# Editing a minibinder against 8-oxo-dGTP diphosphatase

The target is 8-oxo-dGTP diphosphatase from Tindallia.

Target sequence: MIHVTAAILRNESNKILIARRPPGKNLAGYWEFPGGKIEENESPEESLKRELKEEMNITVEVGKQLGETTHTYDTFTVHLMLYETALLSGDIQLKEHDRMAWVAAEELLDYLMAPADLPMIENLINTD

Starting binder sequence: QEEDEDDIDDEAFAAAREAMEQAERMLERLAARGSDPKIIKRLRRFLAKATQRLQQALERRARARRQ

Backbone model:
């Protein structure tokens, strides 16, 4: 089982940040909420702060957990934990992803979102 | 993460299958609820994209298994 954290990071227009996985990687071309695997001896909050600094060069505040899901693929299982996240400082620099977008919750489905994210997208759309 | 071609193709197949299955389940729930037609339309487009990815993954997987 792989433990993954992901951020719901909203801008002033209440749009949510998503990013596209680059060519040559698994799930290339899928869009996802930014985040990554939790490392040994790391809390989910520490993981998100580290991942957003590494992937996008921003400093964030991690808020409440918005949900979690466990998803079993043919060969592995993902435990995804989603957190409210706020930008504290920095301008986004894409260091791993090849594209980014600020997207209203009801428009997230216009993007090919990673399957592990879909249950949370339904929740986000329903609360708008 | 280090992966060989077979592992990459298997993960791509699994992801595409799951995207299609999740979108189908979501479509059923939203349709039953009478959700906004614009959201339903977006979800149908998403499902079409996921189905295309599944077909591509199946084709790659079939080629890899024949080699």
């Amino acid at each position: 089982m792989i433990h993954v954290t992901a951020a719901i990071l909203r801008n002033e227009s209440n749009k949510i940040l998503i990013a596209r996985r680059p060519p040559g990687k698994n799930l290339a071309g899928y869009w996802e909420f930014p985040g990554g695997k939790i490392e040994e001896n790391e809390s989910p909050e520490e993981s998100l702060k580290r991942e957003l600094k590494e992937e996008m060069n921003i400093t964030v505040e991690v808020g409440k957990q918005l949900g979690e899901t466990t998803h079993t693929y043919d060969t592995f299982t993902v435990h995804l934990m989603l957190y409210e996240t706020a930008l504290l400082s920095g301008d986004i620099q894409l260091k791993e992803h090849d594209r980014m977008a600020w997207v209203a919750a009801e428009e997230l489905l216009d993007y090919l979102m990673a399957p592990a994210d879909l249950p949370m997208i339904e929740n986000l759309i329903n609360t708008d | 993460q280090e992966e060989d071609e077979d592992d990459i193709d298997d993960e791509a197949f699994a992801a595409a299958r799951e995207a299609m299955e999740q979108a189908e389940r979501m479509l059923e729930r939203l349709a039953a609820r009478g959700s906004d037609p614009k959201i339903i339309k977006r979800l149908r487009r998403f499902l079409a994209k996921a189905t295309q990815r599944l077909q591509q993954a199946l084709e790659r997987r079939a080629r890899a298994r024949r080699q």

The structures and binding effects described here, however plausible, are computed rather than measured.

## Trial 1: Met26→His and Arg33→Phe

If you make Met26→His and Arg33→Phe in this binder, predicted binding drops sharply. In the starting design, both sit on the first helix, where Met26 rests against target Glu122 and Arg33 grazes target Asn126. The variant cannot be placed reliably on the target, so its contacts are unknown. Rigid rings may fit poorly where flexible chains were, but either edit could be responsible.

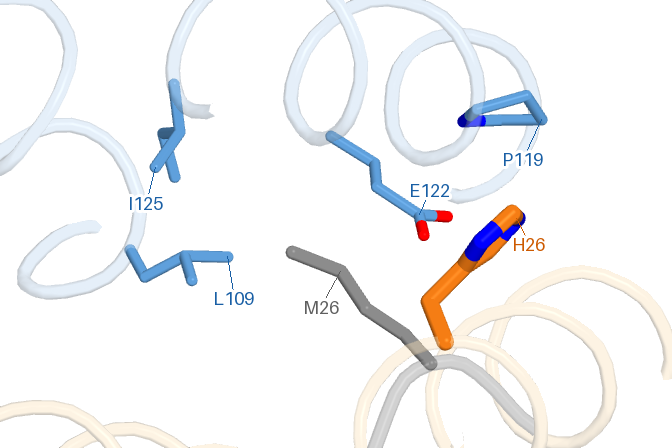
Met26→His near target Glu122 and Ile125, with the variant laid onto the earlier pose, the old side chain gray, the new one orange and target residues blue. Only one of the repeated predictions is pictured each time, with dashes for its possible hydrogen bonds; the text goes by what most predictions agree on, which may be fewer bonds.

## Trial 2: Glu11→Asn

Our model suggests that Glu11→Asn enhances recognition of the target. Glu11, early in the first helix, lies against target Asn26. Asparagine keeps that contact and adds a hydrogen bond, probably because its shorter, neutral amide can donate as well as accept one. Binder Gln22 stops leaning on target His71, but the edit is carried forward.

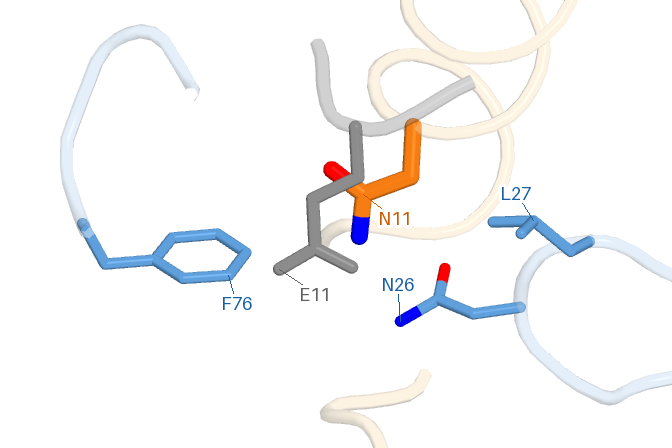
Glu11→Asn beside target Asn26, Leu27 and Phe76.

## Trial 3: Ile39→Lys and Arg45→Asp

The model places Ile39→Lys with Arg45→Asp level with the best design so far. On the second helix, Lys39 trades isoleucine's packing against target Glu106 and Ile125 for a hydrogen bond to the Ile125 backbone. Asp45 loses arginine's salt bridge to target Asp110, and the bridge from binder Arg33 to target Glu122 also disappears. These contacts may be dispensable, or the new bond may compensate. Neither edit is kept.

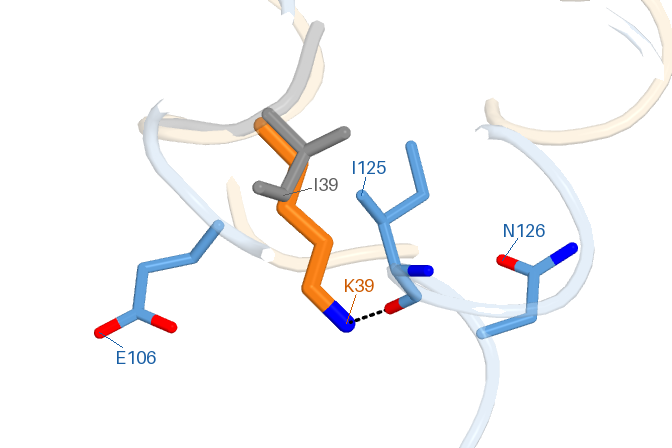
Ile39→Lys beside target Glu106, Ile125 and Asn126.

## Trial 4: Gln1→Lys and Phe46→Ile

With Gln1→Lys and Phe46→Ile, expected binding falls steeply, and no dependable complex emerges. Gln1, at the binder's tip, has no lasting contact with the target. Phe46, on the second helix, nestles among target Leu109, Tyr111, Leu112, Met113 and Leu118. Replacing its broad ring with a shorter, branched chain is the likelier cause, though the pairing leaves that unproven.

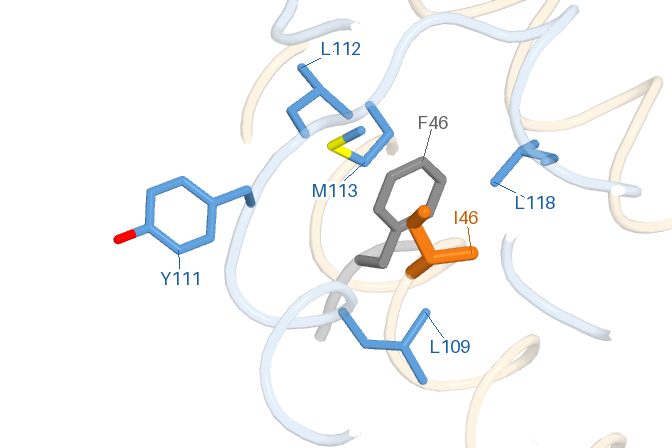
Phe46→Ile among target Leu109, Tyr111, Leu112, Met113 and Leu118.

## Trial 5: Ala19→Met

Our model suggests that Ala19→Met hinders recognition of the target. Ala19, midway along the first helix, touches target Pro115, whereas methionine reaches to target Tyr30 and Leu112 instead. The new hydrophobic contacts bring no net benefit, perhaps because a small side chain lets the helix sit closer. Alanine stays.

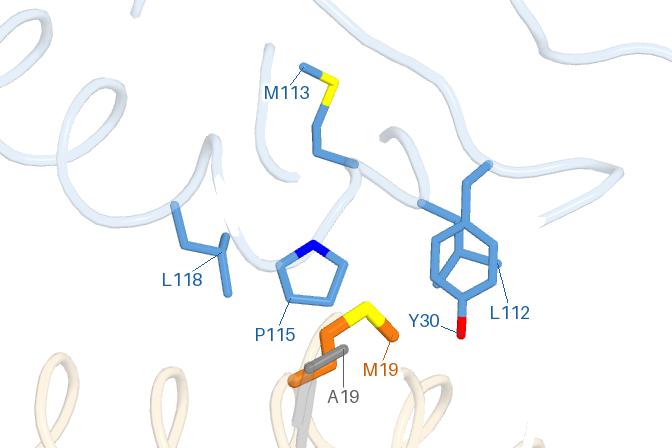
Ala19→Met near target Tyr30, Leu112 and Pro115.

## Trial 6: Arg42→Gln

The prediction for Arg42→Gln falls below the best design so far. From the second helix, Arg42 lies along target Glu106, Glu107 and Asp110, forming salt bridges with Glu107 and Asp110 and a hydrogen bond to the Glu106 backbone. Glutamine retains only the backbone bond. This acidic patch appears to want a long, positively charged partner, so arginine remains.

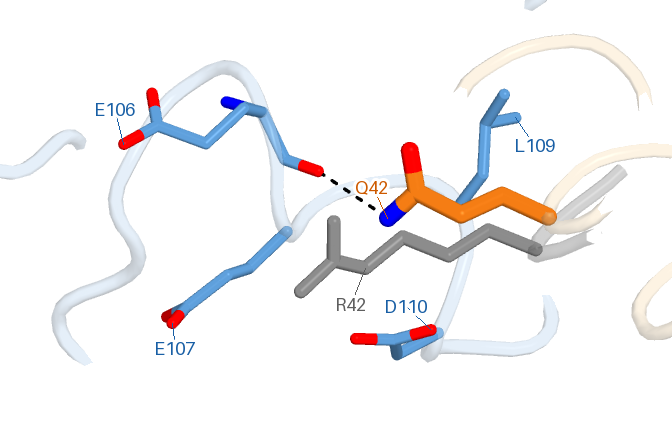
Arg42→Gln facing target Glu106, Glu107 and Asp110.

## Trial 7: Phe46→Met

If you make Phe46→Met, predicted binding goes down. Methionine still reaches target Leu112 and Leu118 but loses the ring's contacts with Leu109, Tyr111 and Met113. Gains elsewhere, between binder Glu18 and target Tyr73 and between binder Gln22 and target His71, do not make up for it. Hydrophobicity alone seems insufficient here without a ring's breadth, and Phe46 stays.

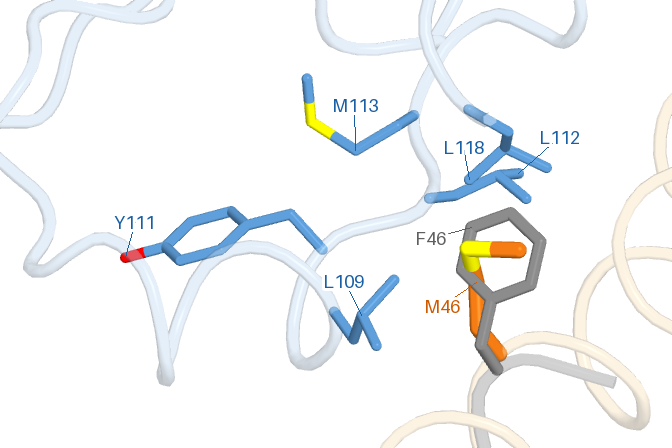
Phe46→Met among target Leu109, Tyr111, Leu112, Met113 and Leu118.

## Trial 8: Leu43→Asp

Our model suggests that Leu43→Asp severely hinders recognition, leaving no trustworthy bound arrangement. Leu43, on the second helix, sits against target Leu109. Aspartate would put a negative charge at this oily contact, close to the target's acidic patch, and might also destabilize the binder's helix. Leucine is retained.

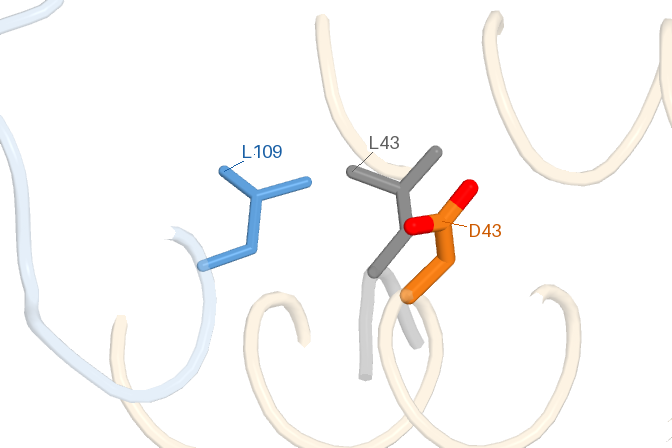
Leu43→Asp next to target Leu109.

## Trial 9: Arg53→Ala

The model puts Arg53→Ala above the best design so far. Arg53, farther along the second helix, hydrogen-bonds to the backbone of target Ala28 and presses against Gly29 and Leu112. Alanine only brushes target Tyr30 and Leu112, and binder Ala19 eases away from target Pro115. These losses do not explain the gain, although a long, charged chain may be costly to confine here. The edit is carried forward.

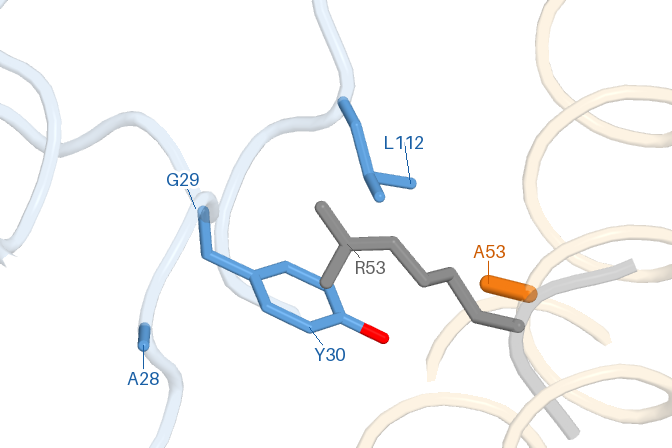
Arg53→Ala near target Ala28, Gly29, Tyr30 and Leu112.

## Trial 10: Ala19→Phe and Gln22→Ile

If you combine Ala19→Phe and Gln22→Ile, predicted binding plunges, and the binder's placement becomes uncertain. Before the edits, Ala19 lies just within reach of target Pro115 and Leu118, while Gln22, a turn away, hydrogen-bonds to the Pro115 backbone and touches Leu118. Crowding by phenylalanine would fit the earlier methionine result, but isoleucine, which cannot make that bond, may contribute. Both are dropped.

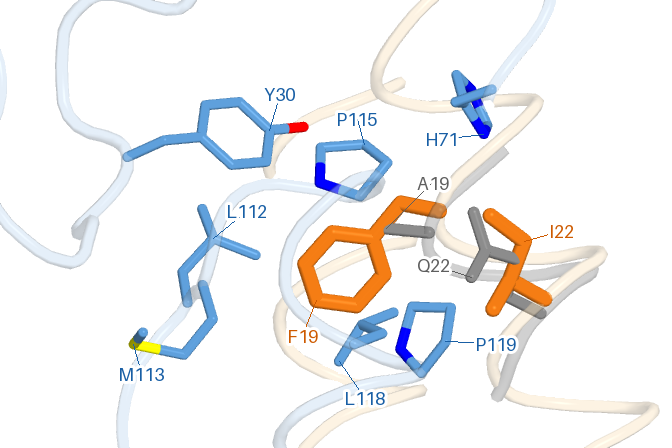
Ala19→Phe and Gln22→Ile near target Tyr30, His71, Pro115 and Leu118.

## Trial 11: Glu18→Gln and Lys49→Met

Our model suggests that Glu18→Gln with Lys49→Met improves recognition. On the first helix, Gln18 preserves glutamate's hydrogen bond to target His71 and its packing with His71 and Pro115, and adds a bond to the Thr72 backbone. On the second, Lys49 only skims target Asp110 and Leu112, whereas Met49 settles against both and against Tyr111.

Elsewhere, binder Asn11 gains hydrogen bonds to the backbone of target Asp74 and Thr75, and binder Asp10 meets Asp74. An amide donor and an uncharged packing chain both seem suited to their surroundings, but their contributions cannot be separated. Both are carried forward.

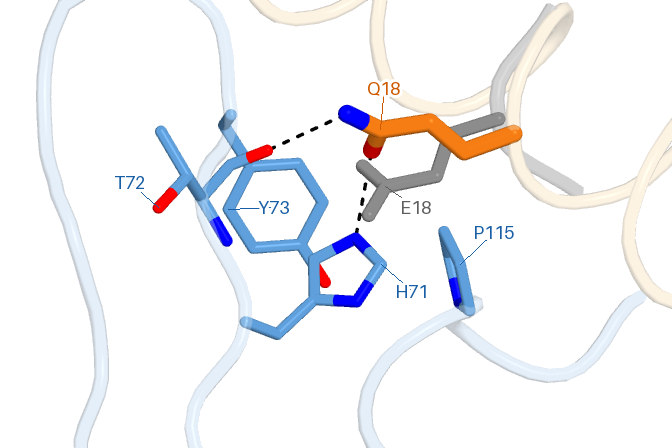
Glu18→Gln beside target His71, Thr72, Tyr73 and Pro115.

## Trial 12: Asn11→Ser

Asn11→Ser is predicted to rank below the best design so far. Asn11 now links two target loops, hydrogen-bonding to Asn26, Thr75 and the Asp74 backbone while touching Phe76. Serine keeps only a contact with Asn26, and binder Asp7 and Ile8 lose touch with target Thr75 and Lys25. A salt bridge from binder Arg17 to target Asp74 appears but does not compensate. Serine is probably too short to span the loops, so asparagine stays.

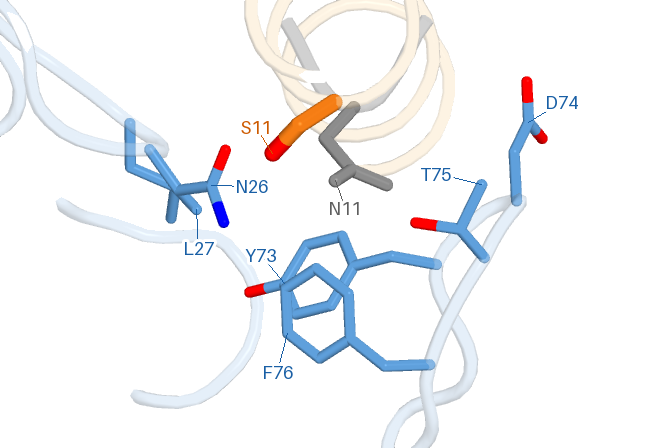
Asn11→Ser near target Asn26, Asp74, Thr75 and Phe76.

## Trial 13: Ala15→Ile and Met26→Ile

If you make Ala15→Ile and Met26→Ile, expected binding goes down sharply. Ala15, on the first helix, is tucked among target Leu27, Tyr30, Tyr73 and Pro115. Ile15 loses Tyr73, and binder Asp7 and Ile8 again come away from Thr75 and Lys25. Ile26 keeps methionine's contacts with target Leu118 and Glu122. This points toward crowding at position 15, though neither edit is tested alone. Both are discarded.

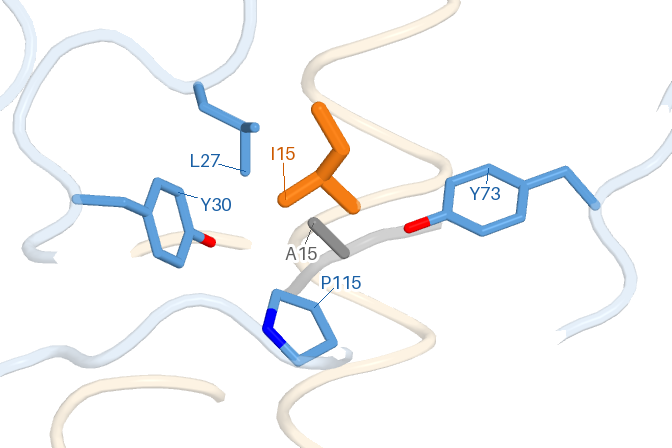
Ala15→Ile among target Leu27, Tyr30, Tyr73 and Pro115.

## Trial 14: Glu3→Ser and Ala16→Arg

Our model suggests that Glu3→Ser with Ala16→Arg greatly hinders recognition. Glu3, in the binder's opening loop, touches target Lys25 and hydrogen-bonds to the Asn26 backbone, while serine holds neither. On the first helix, Arg16 leans against target Tyr30 in place of the hydrogen bond made by alanine's backbone. Binder Asp7 and Ile8 also lose their hold on Thr75 and Lys25. A lost anchor, added bulk or both could be responsible, and neither edit is kept.

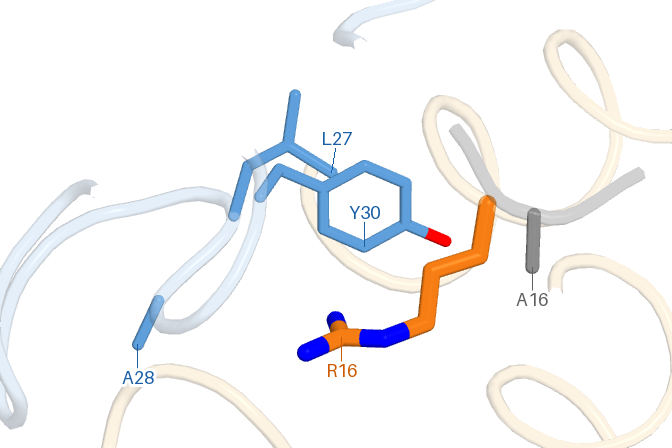
Ala16→Arg beside target Leu27, Ala28 and Tyr30.

## Trial 15: Phe46→Tyr and Ala48→Arg

The model places Phe46→Tyr with Ala48→Arg about even with the best design so far. Tyrosine preserves the ring's packing with target Leu109, Leu112, Met113 and Leu118, loses Tyr111 and adds a hydrogen bond to the Met113 backbone. Binder position 48 makes no persistent target contact with either side chain. The ring seems to matter more than the added hydroxyl, and neither edit is adopted.

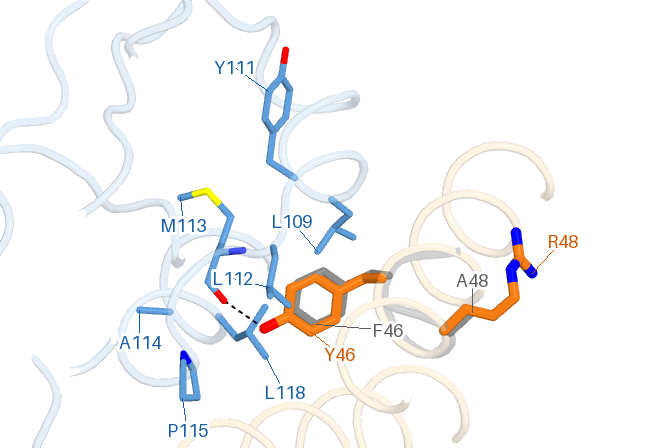
Phe46→Tyr and Ala48→Arg, shown with target Leu109, Leu112, Met113 and Leu118.

## Trial 16: Gln22→Leu and Phe46→Tyr

If you pair Gln22→Leu with Phe46→Tyr, predicted binding stays about the same. Leu22 maintains glutamine's packing against target Pro115 and Leu118 but gives up the hydrogen bond to the Pro115 backbone. Tyr46 again trades contact with target Tyr111 for a bond to the Met113 backbone. Glutamine's bond therefore looks dispensable, at least alongside tyrosine. Neither edit is kept.

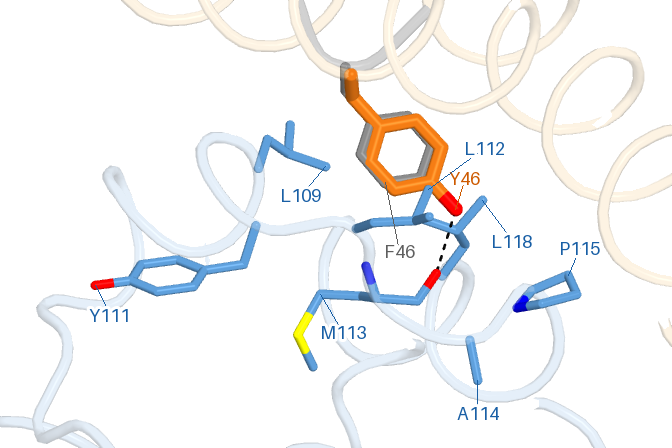
Phe46→Tyr near target Leu109, Tyr111, Met113 and Leu118.

## The final design

The best design overall carries Glu11→Asn, Glu18→Gln, Lys49→Met and Arg53→Ala. It is predicted to bind far better than the starting design, with a confidently modelled interface.

Final binder sequence: QEEDEDDIDDNAFAAARQAMEQAERMLERLAARGSDPKIIKRLRRFLAMATQALQQALERRARARRQ

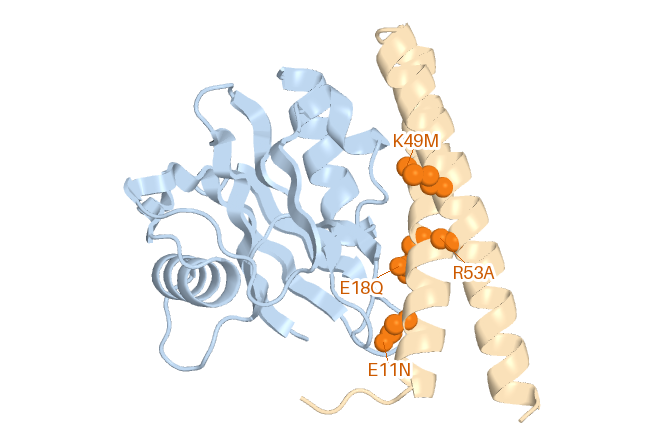
The final complex, with the target pale blue, the binder pale orange and side chains that differ from the start as orange spheres.

## What this target wants from a binder

On the binder's first helix, the predictions favor asparagine over glutamate or serine at position 11, where it links target Asn26 with Asp74 and Thr75. They favor a small residue at 19, near target Pro115, and probably at 15 and 16, though that evidence comes from paired edits. Position 22 appears to accept glutamine or leucine against target Pro115 and Leu118.

On the second helix, they favor an aromatic ring at 46 for the hydrophobic patch around target Leu109, Leu112, Met113 and Leu118. Leucine at 43 supports it, and arginine at 42 meets the acidic target residues Glu107 and Asp110. Alanine does better than arginine at 53. Met49, against target Asp110, Tyr111 and Leu112, is favored jointly with the first helix's Gln18, beside target His71 and Thr72.

The changes to avoid, according to the predictions, are adding bulk where the first helix lies close to the target, removing the ring at 46, neutralizing 42 and putting an acid at 43.